Q: The target is 2-dehydro-3-deoxyphosphogluconate aldolase/(4S)-4-hydroxy-2-oxoglutarate aldolase from Cyclobacteriaceae.

Target sequence: MNQKVLIDAMNKAGIIPVFNHKDVEATIKVMKVCHQAGLNVFEFTNRGDHSLSVFKELKKASAHWEDFYLGIGTIFFKEQAADFIEAGADFLVSPVWDLELAEYAKSQKITWIPGIGTVSEAFQAFKFGIPLIKVFPANVLGPEFVASVKSVIPDLLVMPTGGVHPEEGNLKTWFDAGVHCVGMGSQLFSKVLIQEKQFEKLGDNINQASGILNRFRNSSVK

Starting minibinder: GLSLAELEAKAKALEAQAKELDGAFKDLPKLLEKLKKVTKEGGDALAKAKGIFTKKEFSKLKDAFFDAFDEVEDASYEVYKKMIALRAQ

This is the structural model for those sequences.
């Protein structure tokens, strides 16, 4: 996987869905409505014992999807990374900075997005040559922290996760702070709609979120 | 246009909405304290284990942390949605 291609795809999507579910068929439908809405970079998470087996099925089901990238989050150890790389993960995400993971991901030529919470951690990632970091938990750190990282390390790309809502005011606040893209989890995915298998309505909600972002980002560039 | 009965019904609906919003604001600090507690317990367990903490035990603490974090995020978003809904009225 070409790192530059993935990083560019993340900016184009703007919103990176973060999701975990034990039901393979339901998750494929969630991924499909995201893909149809132009959210072509998707982060499944390593939460619960089902995660690896479900992820293998998701990769199989999405193998022929054009310009779709499926990664795995909540990676803490090299052994976990190895399992998901073998399963075909397009990228890895961690909520922490860890040098052993950084070195392993580099050796495997896979994009790894570390989570950071301090400027020192951001600088360690930057020195290592990592182009994009996750700011986590972003609801605690705030858009001011993102702006601080960008002022000190302008070339480092930032993806906040936590406290990002599918609402124009919230999204504008994050993007005005200079983020590359945002990670968005449960606030994007109604549990009731998934449980009741109302994936068309879920798709409407996801299209609305993507539409909000497209409107103000395109207006600003113009 | 509205009758007295309709105005009274609308006033009662607004009162119920205000009570719901106040309840949501009260819940968020409690969930934040729960998240802090789970985080501290995880850190204390790692310190006590002195490196003997199994990856299976770590995985359980990790899942508990993210479950608590999701509860906080969901509650925070409910407060946010109620705030913007009230401002739109």
């Amino acid at each position: 996987m070409n790192q530059k291609v993935l990083i560019d795809a993340m900016n184009k999507a703007g919103i990176i869905p973060v999701f975990n579910h034990k039901d393979v068929e339901a998750t494929i439908k969630v991924m499909k409505v995201c893909h149809q809405a132009g959210l072509n970079v998707f982060e499944f998470t390593n939460r619960g014992d089902h995660s690896l087996s479900v992820f293998k099925e998701l990769k199989k089901a999405s193998a022929h999807w054009e310009d779709f990238y499926l990664g795995i989050g909540t990676i803490f150890f090299k052994e976990q990374a190895a399992d998901f790389i073998e399963a075909g993960a397009d990228f890895l995400v961690s909520p922490v900075w860890d040098l052993e993971l950084a070195e392993y991901a580099k050796s495997q030529k896979i994009t790894w997005i570390p989570g950071i919470g301090t400027v020192s951690e951001a600088f360690q990632a930057f020195k290592f040559g990592i182009p994009l970091i996750k700011v986590f938990p972003a609801n605690v750190l705030g858009p001011e922290f993102v702006a601080s990282v960008k002022s000190v390390i302008p070339d480092l790309l930032v993806m906040p996760t936590g406290g990002v809502h599918p609402e124009e005011g919230n999204l504008k606040t994050w993007f005005d702070a200079g983020v590359h893209c945002v990670g968005m989890g449960s606030q994007l995915f109604s549990k009731v709609l998934i449980q009741e298998k109302q994936f068309e309505k879920l798709g409407d909600n996801i299209n609305q979120a993507s539409g909000i972002l497209n409107r103000f980002r395109n207006s600003s560039v113009k | 246009g509205l009758s007295l009965a309709e105005l009274e019904a609308k006033a009662k609906a607004l009162e119920a909405q205000a009570k719901e919003l106040d309840g949501a604001f009260k819940d968020l600090p409690k969930l934040l304290e729960k998240l802090k507690k789970v985080t501290k317990e995880g850190g204390d367990a790692l310190a006590k284990a002195k490196g003997i903490f199994t990856k299976k035990e770590f995985s359980k603490l990790k899942d508990a942390f993210f479950d608590a974090f999701d509860e906080v995020e969901d509650a925070s978003y409910e407060v946010y949605k109620k705030m913007i809904a009230l401002r739109a009225q």

A: All structures and binding outcomes here are predictions, with no affinity measurements behind them.

Q: What does E73L+D74S+Y80N do to the binder's second helix?

A: Predicted binding is weaker, so the starting design remains the incumbent. Originally, Glu73 hydrogen-bonds to the backbone of target Gly163, Asp74 pairs with target Ser186 and Lys191, and Tyr80 meets target His165 and Glu167. The mutant cannot be placed reliably, so losing these polar anchors is only a plausible explanation.

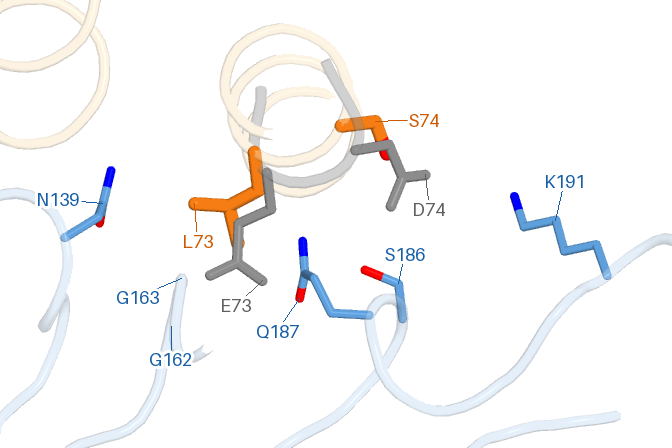
E73L and D74S near target Gly163, Ser186 and Lys191, with old side chains gray, new ones orange and target residues blue. In every panel, a dashed line is a polar contact in that particular model; some don't hold up in repeat predictions, and the text doesn't count them.

Q: And E41K+G43L+F69Y?

A: This mutant is a better predicted binder and becomes the incumbent. Tyr69 keeps the old phenylalanine's contact with target Phe136 and adds Pro137. In the first helix, Leu43 brushes Phe136, Lys41 makes no lasting contact, and Leu35 and Lys36 now reach target Val140. Broader coverage of this nonpolar patch may outweigh Glu73 slipping off target Gly162.

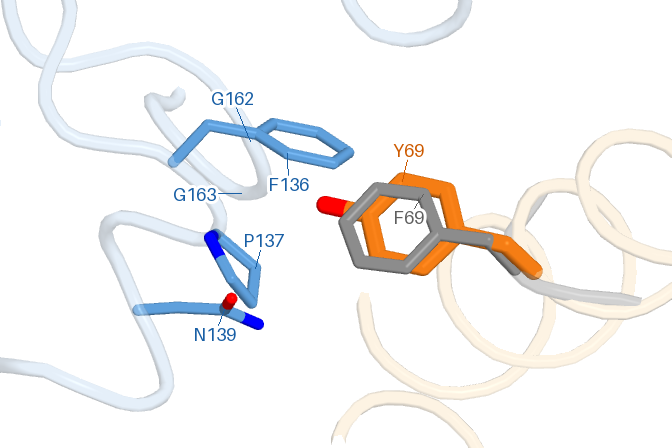
F69Y beside target Phe136 and Pro137.

Q: What about P29V+T39I+S59N?

A: Predicted binding is stronger, and all three replacements carry forward. Asn59 hydrogen-bonds to target Gln80, a bond the shorter serine does not make. Ile39 gives up threonine's contact with target Pro137, but Lys40 takes it over, and Ala47 reaches target Val96 as Leu35 leaves Val140. Val29 makes no steady contact, though removing proline could regularize the first helix.

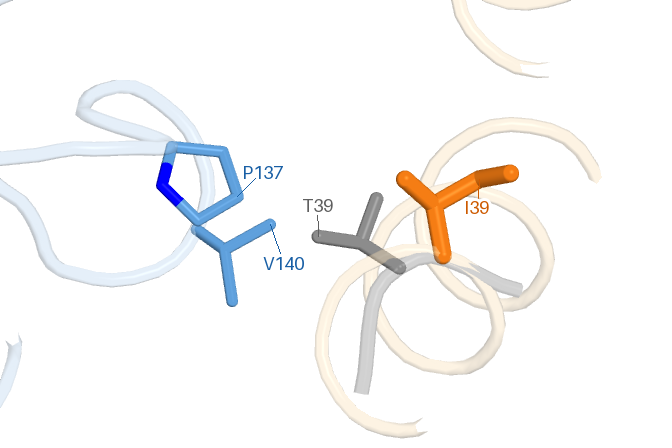
T39I near target Pro137 and Val140.

Q: How does K55S+F66H+E73Q fare?

A: It is expected to be a much weaker binder than the incumbent. Ser55 loses lysine's salt bridge to target Glu79 and its contact with Phe77. Phe66 nestles among target Arg47, Thr74, Phe76, Pro95 and Phe136; the smaller, more polar histidine loses both aromatic partners and the backbone hydrogen bond to Arg47. Gln73 drops glutamate's bonds to target Asn139 and Gly163. Any of these losses could contribute.

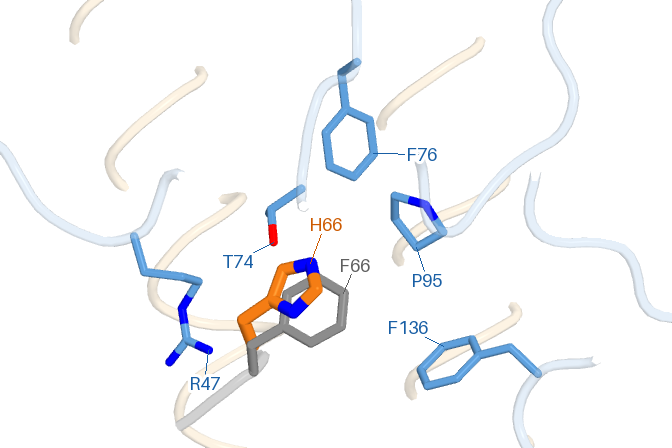
F66H among target Arg47, Thr74, Phe76, Pro95 and Phe136.

Q: What happens with K36N+L43I+D70W+Y80R?

A: Predicted binding is weaker, and the incumbent stays. Trp70 touches target Gly185 but sacrifices aspartate's salt bridge to Arg47, which also loses its bond to the binder's Phe66 backbone. Arg80 lacks tyrosine's hydrogen bond to target Glu167. Ile43 keeps target Phe136 but trades leucine's Pro95 and Val96 contacts for Pro137, while position 36 remains marginal.

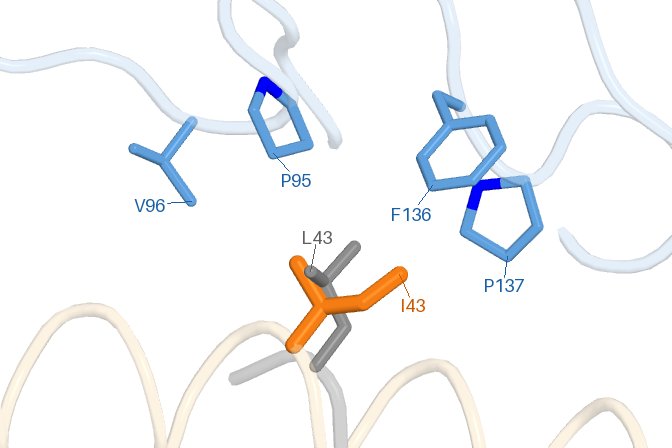
L43I near target Pro95, Val96, Phe136 and Pro137.

Q: And A47V+G51P+F53L+L61K?

A: The mutant is expected to be a stronger binder and takes over as the incumbent. Val47 rests against target Val96 as alanine does, perhaps more snugly with its extra carbons, and Lys36 settles against target Asn139. Positions 51, 53 and 61 have no steady target contact before or after, so the contacts explain little of the gain.

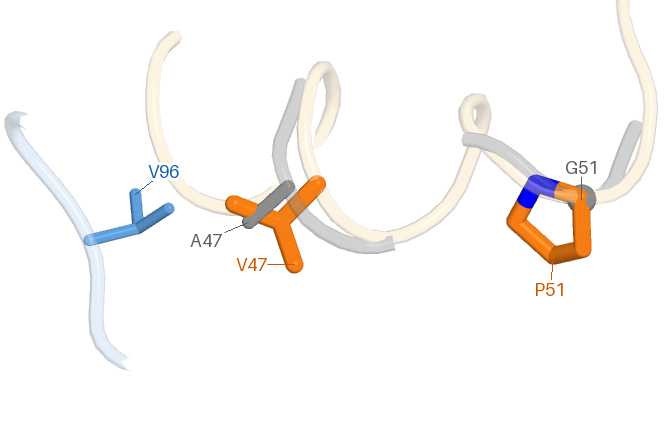
A47V and G51P, shown with target Val96.

Q: What comes of L43Q+K50W+D63E+F66M?

A: It is a far poorer predicted binder. Met66 keeps target Arg47 and Phe136 but loses Thr74, Phe76 and Pro95, suggesting that a flexible chain fills this site less well than a ring. Lys50 hydrogen-bonds to the backbone of target Phe76 and forms a salt bridge with Asp98; tryptophan merely leans on Phe76. Polar Gln43 leaves target Val96, while Glu63 preserves aspartate's contacts with target Arg47 and Gly48.

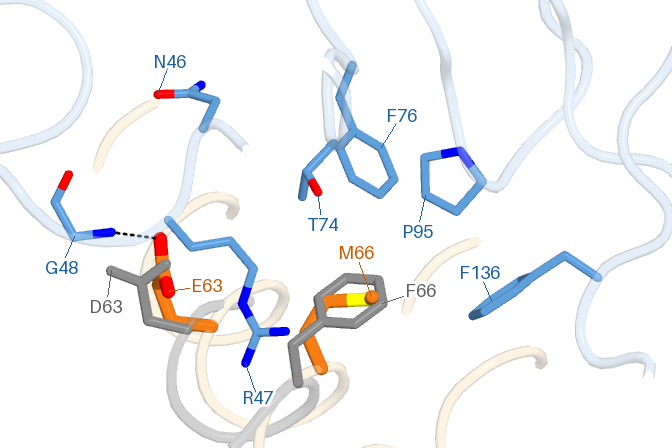
F66M and D63E around target Arg47, Gly48, Phe76 and Phe136.

Q: How about L43G+V47K+E73D?

A: Predicted binding is weaker than the incumbent's. Gly43 has no side chain to cover target Val96 and Phe136, and glycine also tends to loosen helices. Lys47 still touches Val96. The shorter Asp73 holds target Gly162, Gly163 and Gln187 but misses Asn139.

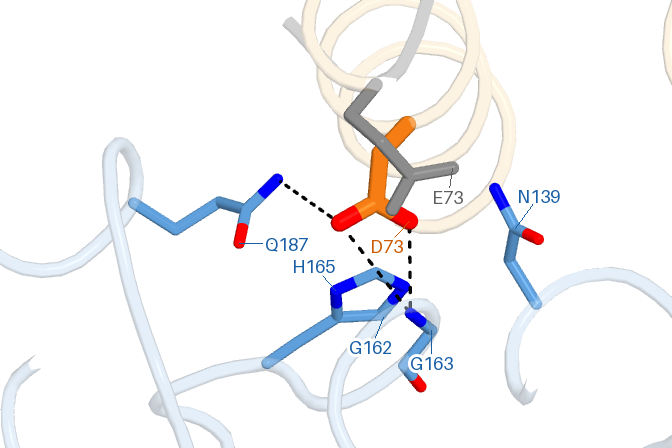
E73D near target Asn139, Gly162, Gly163 and Gln187.

Q: And L43G+K62A+E73D?

A: This is also a poorer predicted binder. Here Asp73 keeps all of glutamate's partners, so the other replacements look more responsible. Gly43 again leaves its patch, and Val47 loses target Val96. Ala62 retains target Phe76 but lacks lysine's reach to Thr74 and the backbone of Asn46.

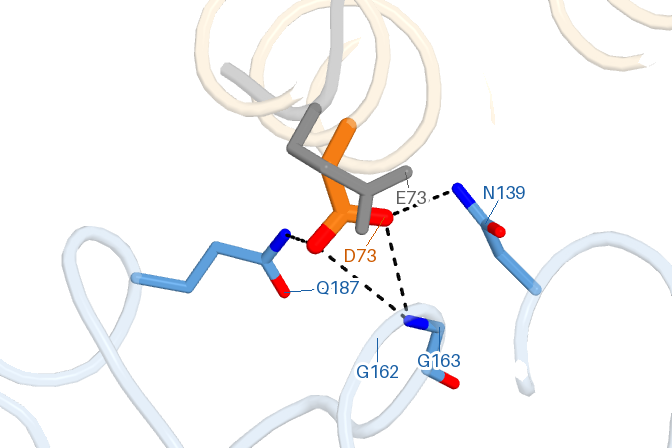
E73D with target Asn139, Gly162, Gly163 and Gln187.

Q: What does K40M+L46W+K62M+F66Y do?

A: Predicted binding is much weaker. Tyr66 loses target Phe76, Pro95 and the backbone bond to Arg47, perhaps because its hydroxyl fits poorly there. Met62 resembles lysine in shape but cannot donate the hydrogen bond to target Asn46. Met40 abandons target Pro137 and Val140, and Trp46 loses leucine's faint touch on Phe76.

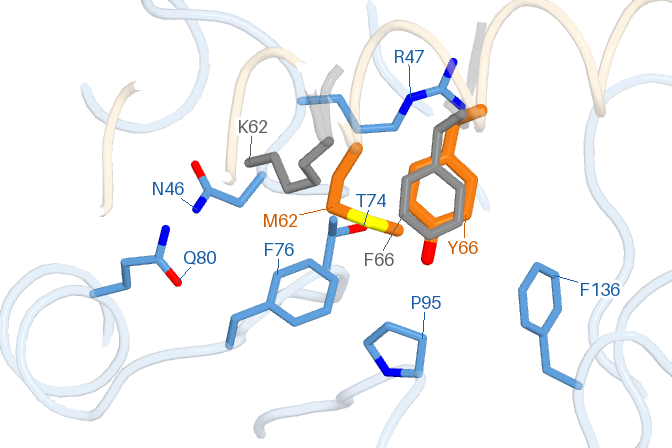
F66Y and K62M near target Asn46, Arg47, Phe76 and Pro95.

Q: What about K40Y+K50E+K62D+D74S?

A: The mutant is expected to be a far weaker binder. Its position on the target is uncertain, leaving the new contacts unknown. Chemically, Glu50 could repel target Asp98, Asp62 cannot replace lysine as a donor to the Asn46 backbone, and Ser74 has no charge to offer Lys191. Tyr40 replaces the lysine lying across target Pro137 and Val140.

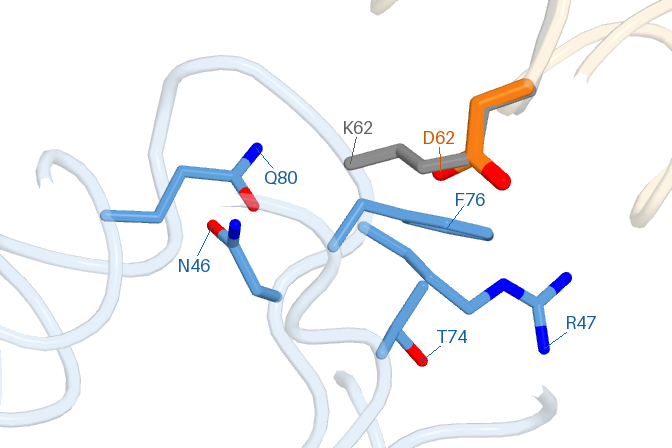
K62D near target Asn46, Thr74 and Phe76.

Q: How does L2E+L43G+N59R compare?

A: Predicted binding is far weaker. Gly43 vacates target Val96 and Phe136, and Arg59 loses asparagine's hydrogen bond to target Gln80. Position 2, near the binder's amino terminus, has no steady target contact either way. Tyr69 gains target Pro137 and Asn139, apparently without compensating.

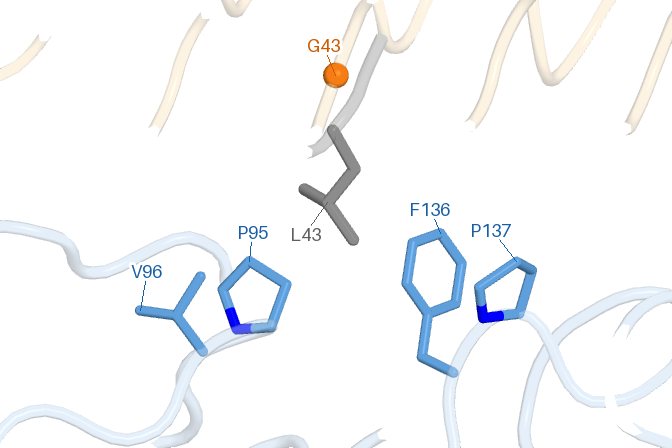
L43G beside target Pro95, Val96, Phe136 and Pro137.

Q: And A13V+L43G+P51G?

A: It is a poorer predicted binder than the incumbent. Gly43 loses the same contacts, and Glu73 drops its hydrogen bond to target Gln187. Neither position 13 nor 51 engages the target before or after. The smaller setback than in the previous mutant is consistent with Asn59 mattering, although the other replacements differ too.

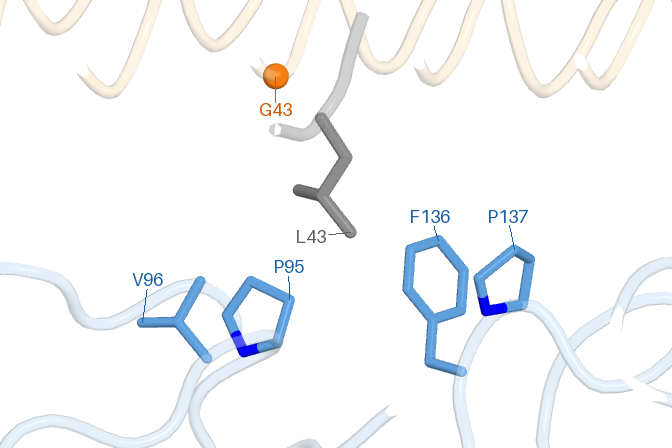
L43G with target Val96 and Phe136 and the neighboring prolines.

Q: What follows from K50I+D67N+E73R?

A: This mutant is expected to be a weaker binder. Ile50 keeps target Phe77 but cannot bond to Asp98 or the Phe76 backbone. Asn67 reduces the salt bridge with target Arg47 to a hydrogen bond. Arg73 finds target Ser186 but gives up glutamate's bonds to Asn139, Gly163 and Gln187, suggesting that this site prefers an acceptor.

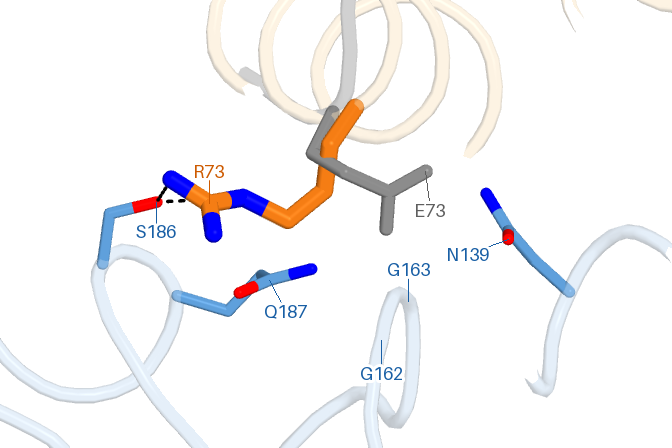
E73R near target Asn139, Gly163, Ser186 and Gln187.

Q: How about L46I+K50Y+D67E+Y80L?

A: It is a much poorer predicted binder. Tyr50 retains only target Phe77. Glu67 loses target Arg47 despite keeping its charge, so side-chain length may matter. Leu80 just grazes target His165 and has no hydroxyl for Glu167. Ile46 loses a marginal contact with target Phe76, and the Phe66 backbone bond to Arg47 disappears.

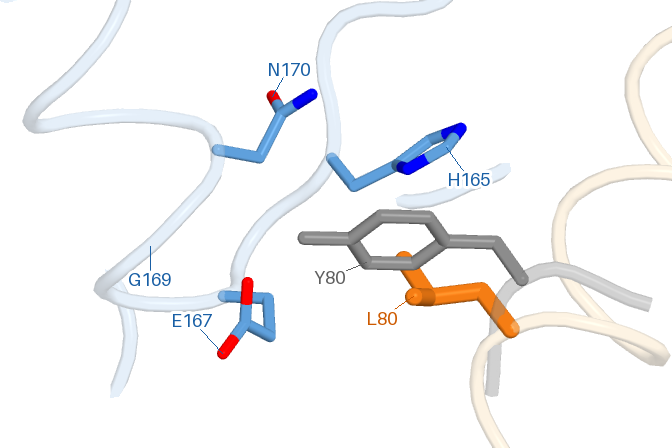
Y80L beside target His165 and Glu167.

Q: And V47Y+K50E+Y69W+D70K?

A: Predicted binding is much weaker, and no reliable placement emerges. Charge repulsion is a plausible cause, since Glu50 replaces the partner of target Asp98 and Lys70 replaces a partner of target Arg47. The bulkier Tyr47 and Trp69 might also crowd target Val96 and Phe136.

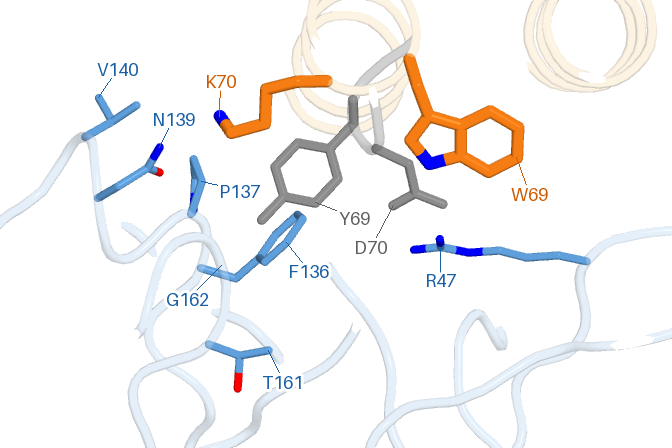
Y69W and D70K near target Arg47, Phe136 and Pro137.

Q: Which design is best overall?

A: The incumbent combining E41K+G43L+F69Y, P29V+T39I+S59N and A47V+G51P+F53L+L61K is a far better predicted binder than the start, with a confidently modelled interface.

Final sequence: GLSLAELEAKAKALEAQAKELDGAFKDLVKLLEKLKKVIKKGLDALVKAKPILTKKEFNKKKDAFFDAYDEVEDASYEVYKKMIALRAQ

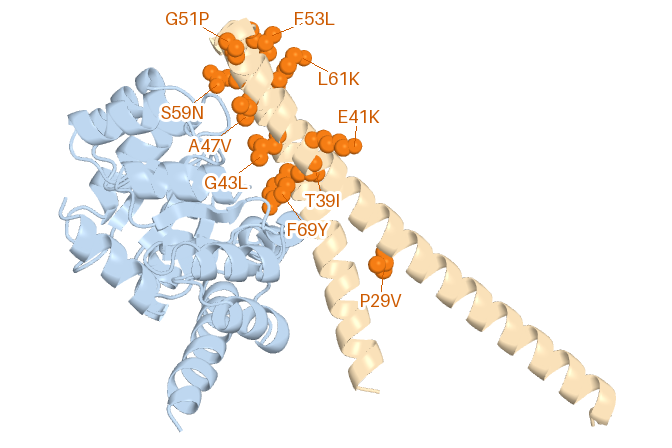
The final complex, with the target pale blue, the binder pale orange and side chains that differ from the start as orange spheres.

Q: What does this target want from a binder?

A: The predictions favor a nonpolar center flanked by matched polar groups, although no replacement is tested alone. Binder Phe66 and Phe58 meet the surface around target Phe76, while Leu43, Val47 and Tyr69 cover the Val96 and Phe136 patch, and Lys40 lies across Pro137 and Val140.

Around that center, the favored binder has lysines at 50 and 55 for target Asp98 and Glu79, and at 62 for the Asn46 backbone. It has aspartates at 67 and 70 for target Arg47, and at 74 for Lys191. Binder Asn59 bonds to target Gln80, an acidic residue at 73 bonds to Gly163 and Gln187, and Tyr77 and Tyr80 cover His165, with Tyr80 also bonding to Glu167.

The predictions disfavor glycine at binder position 43, histidine, methionine or tyrosine at 66, loss of Lys50, Lys62 or Tyr80, and charge reversals opposite target Asp98 and Arg47.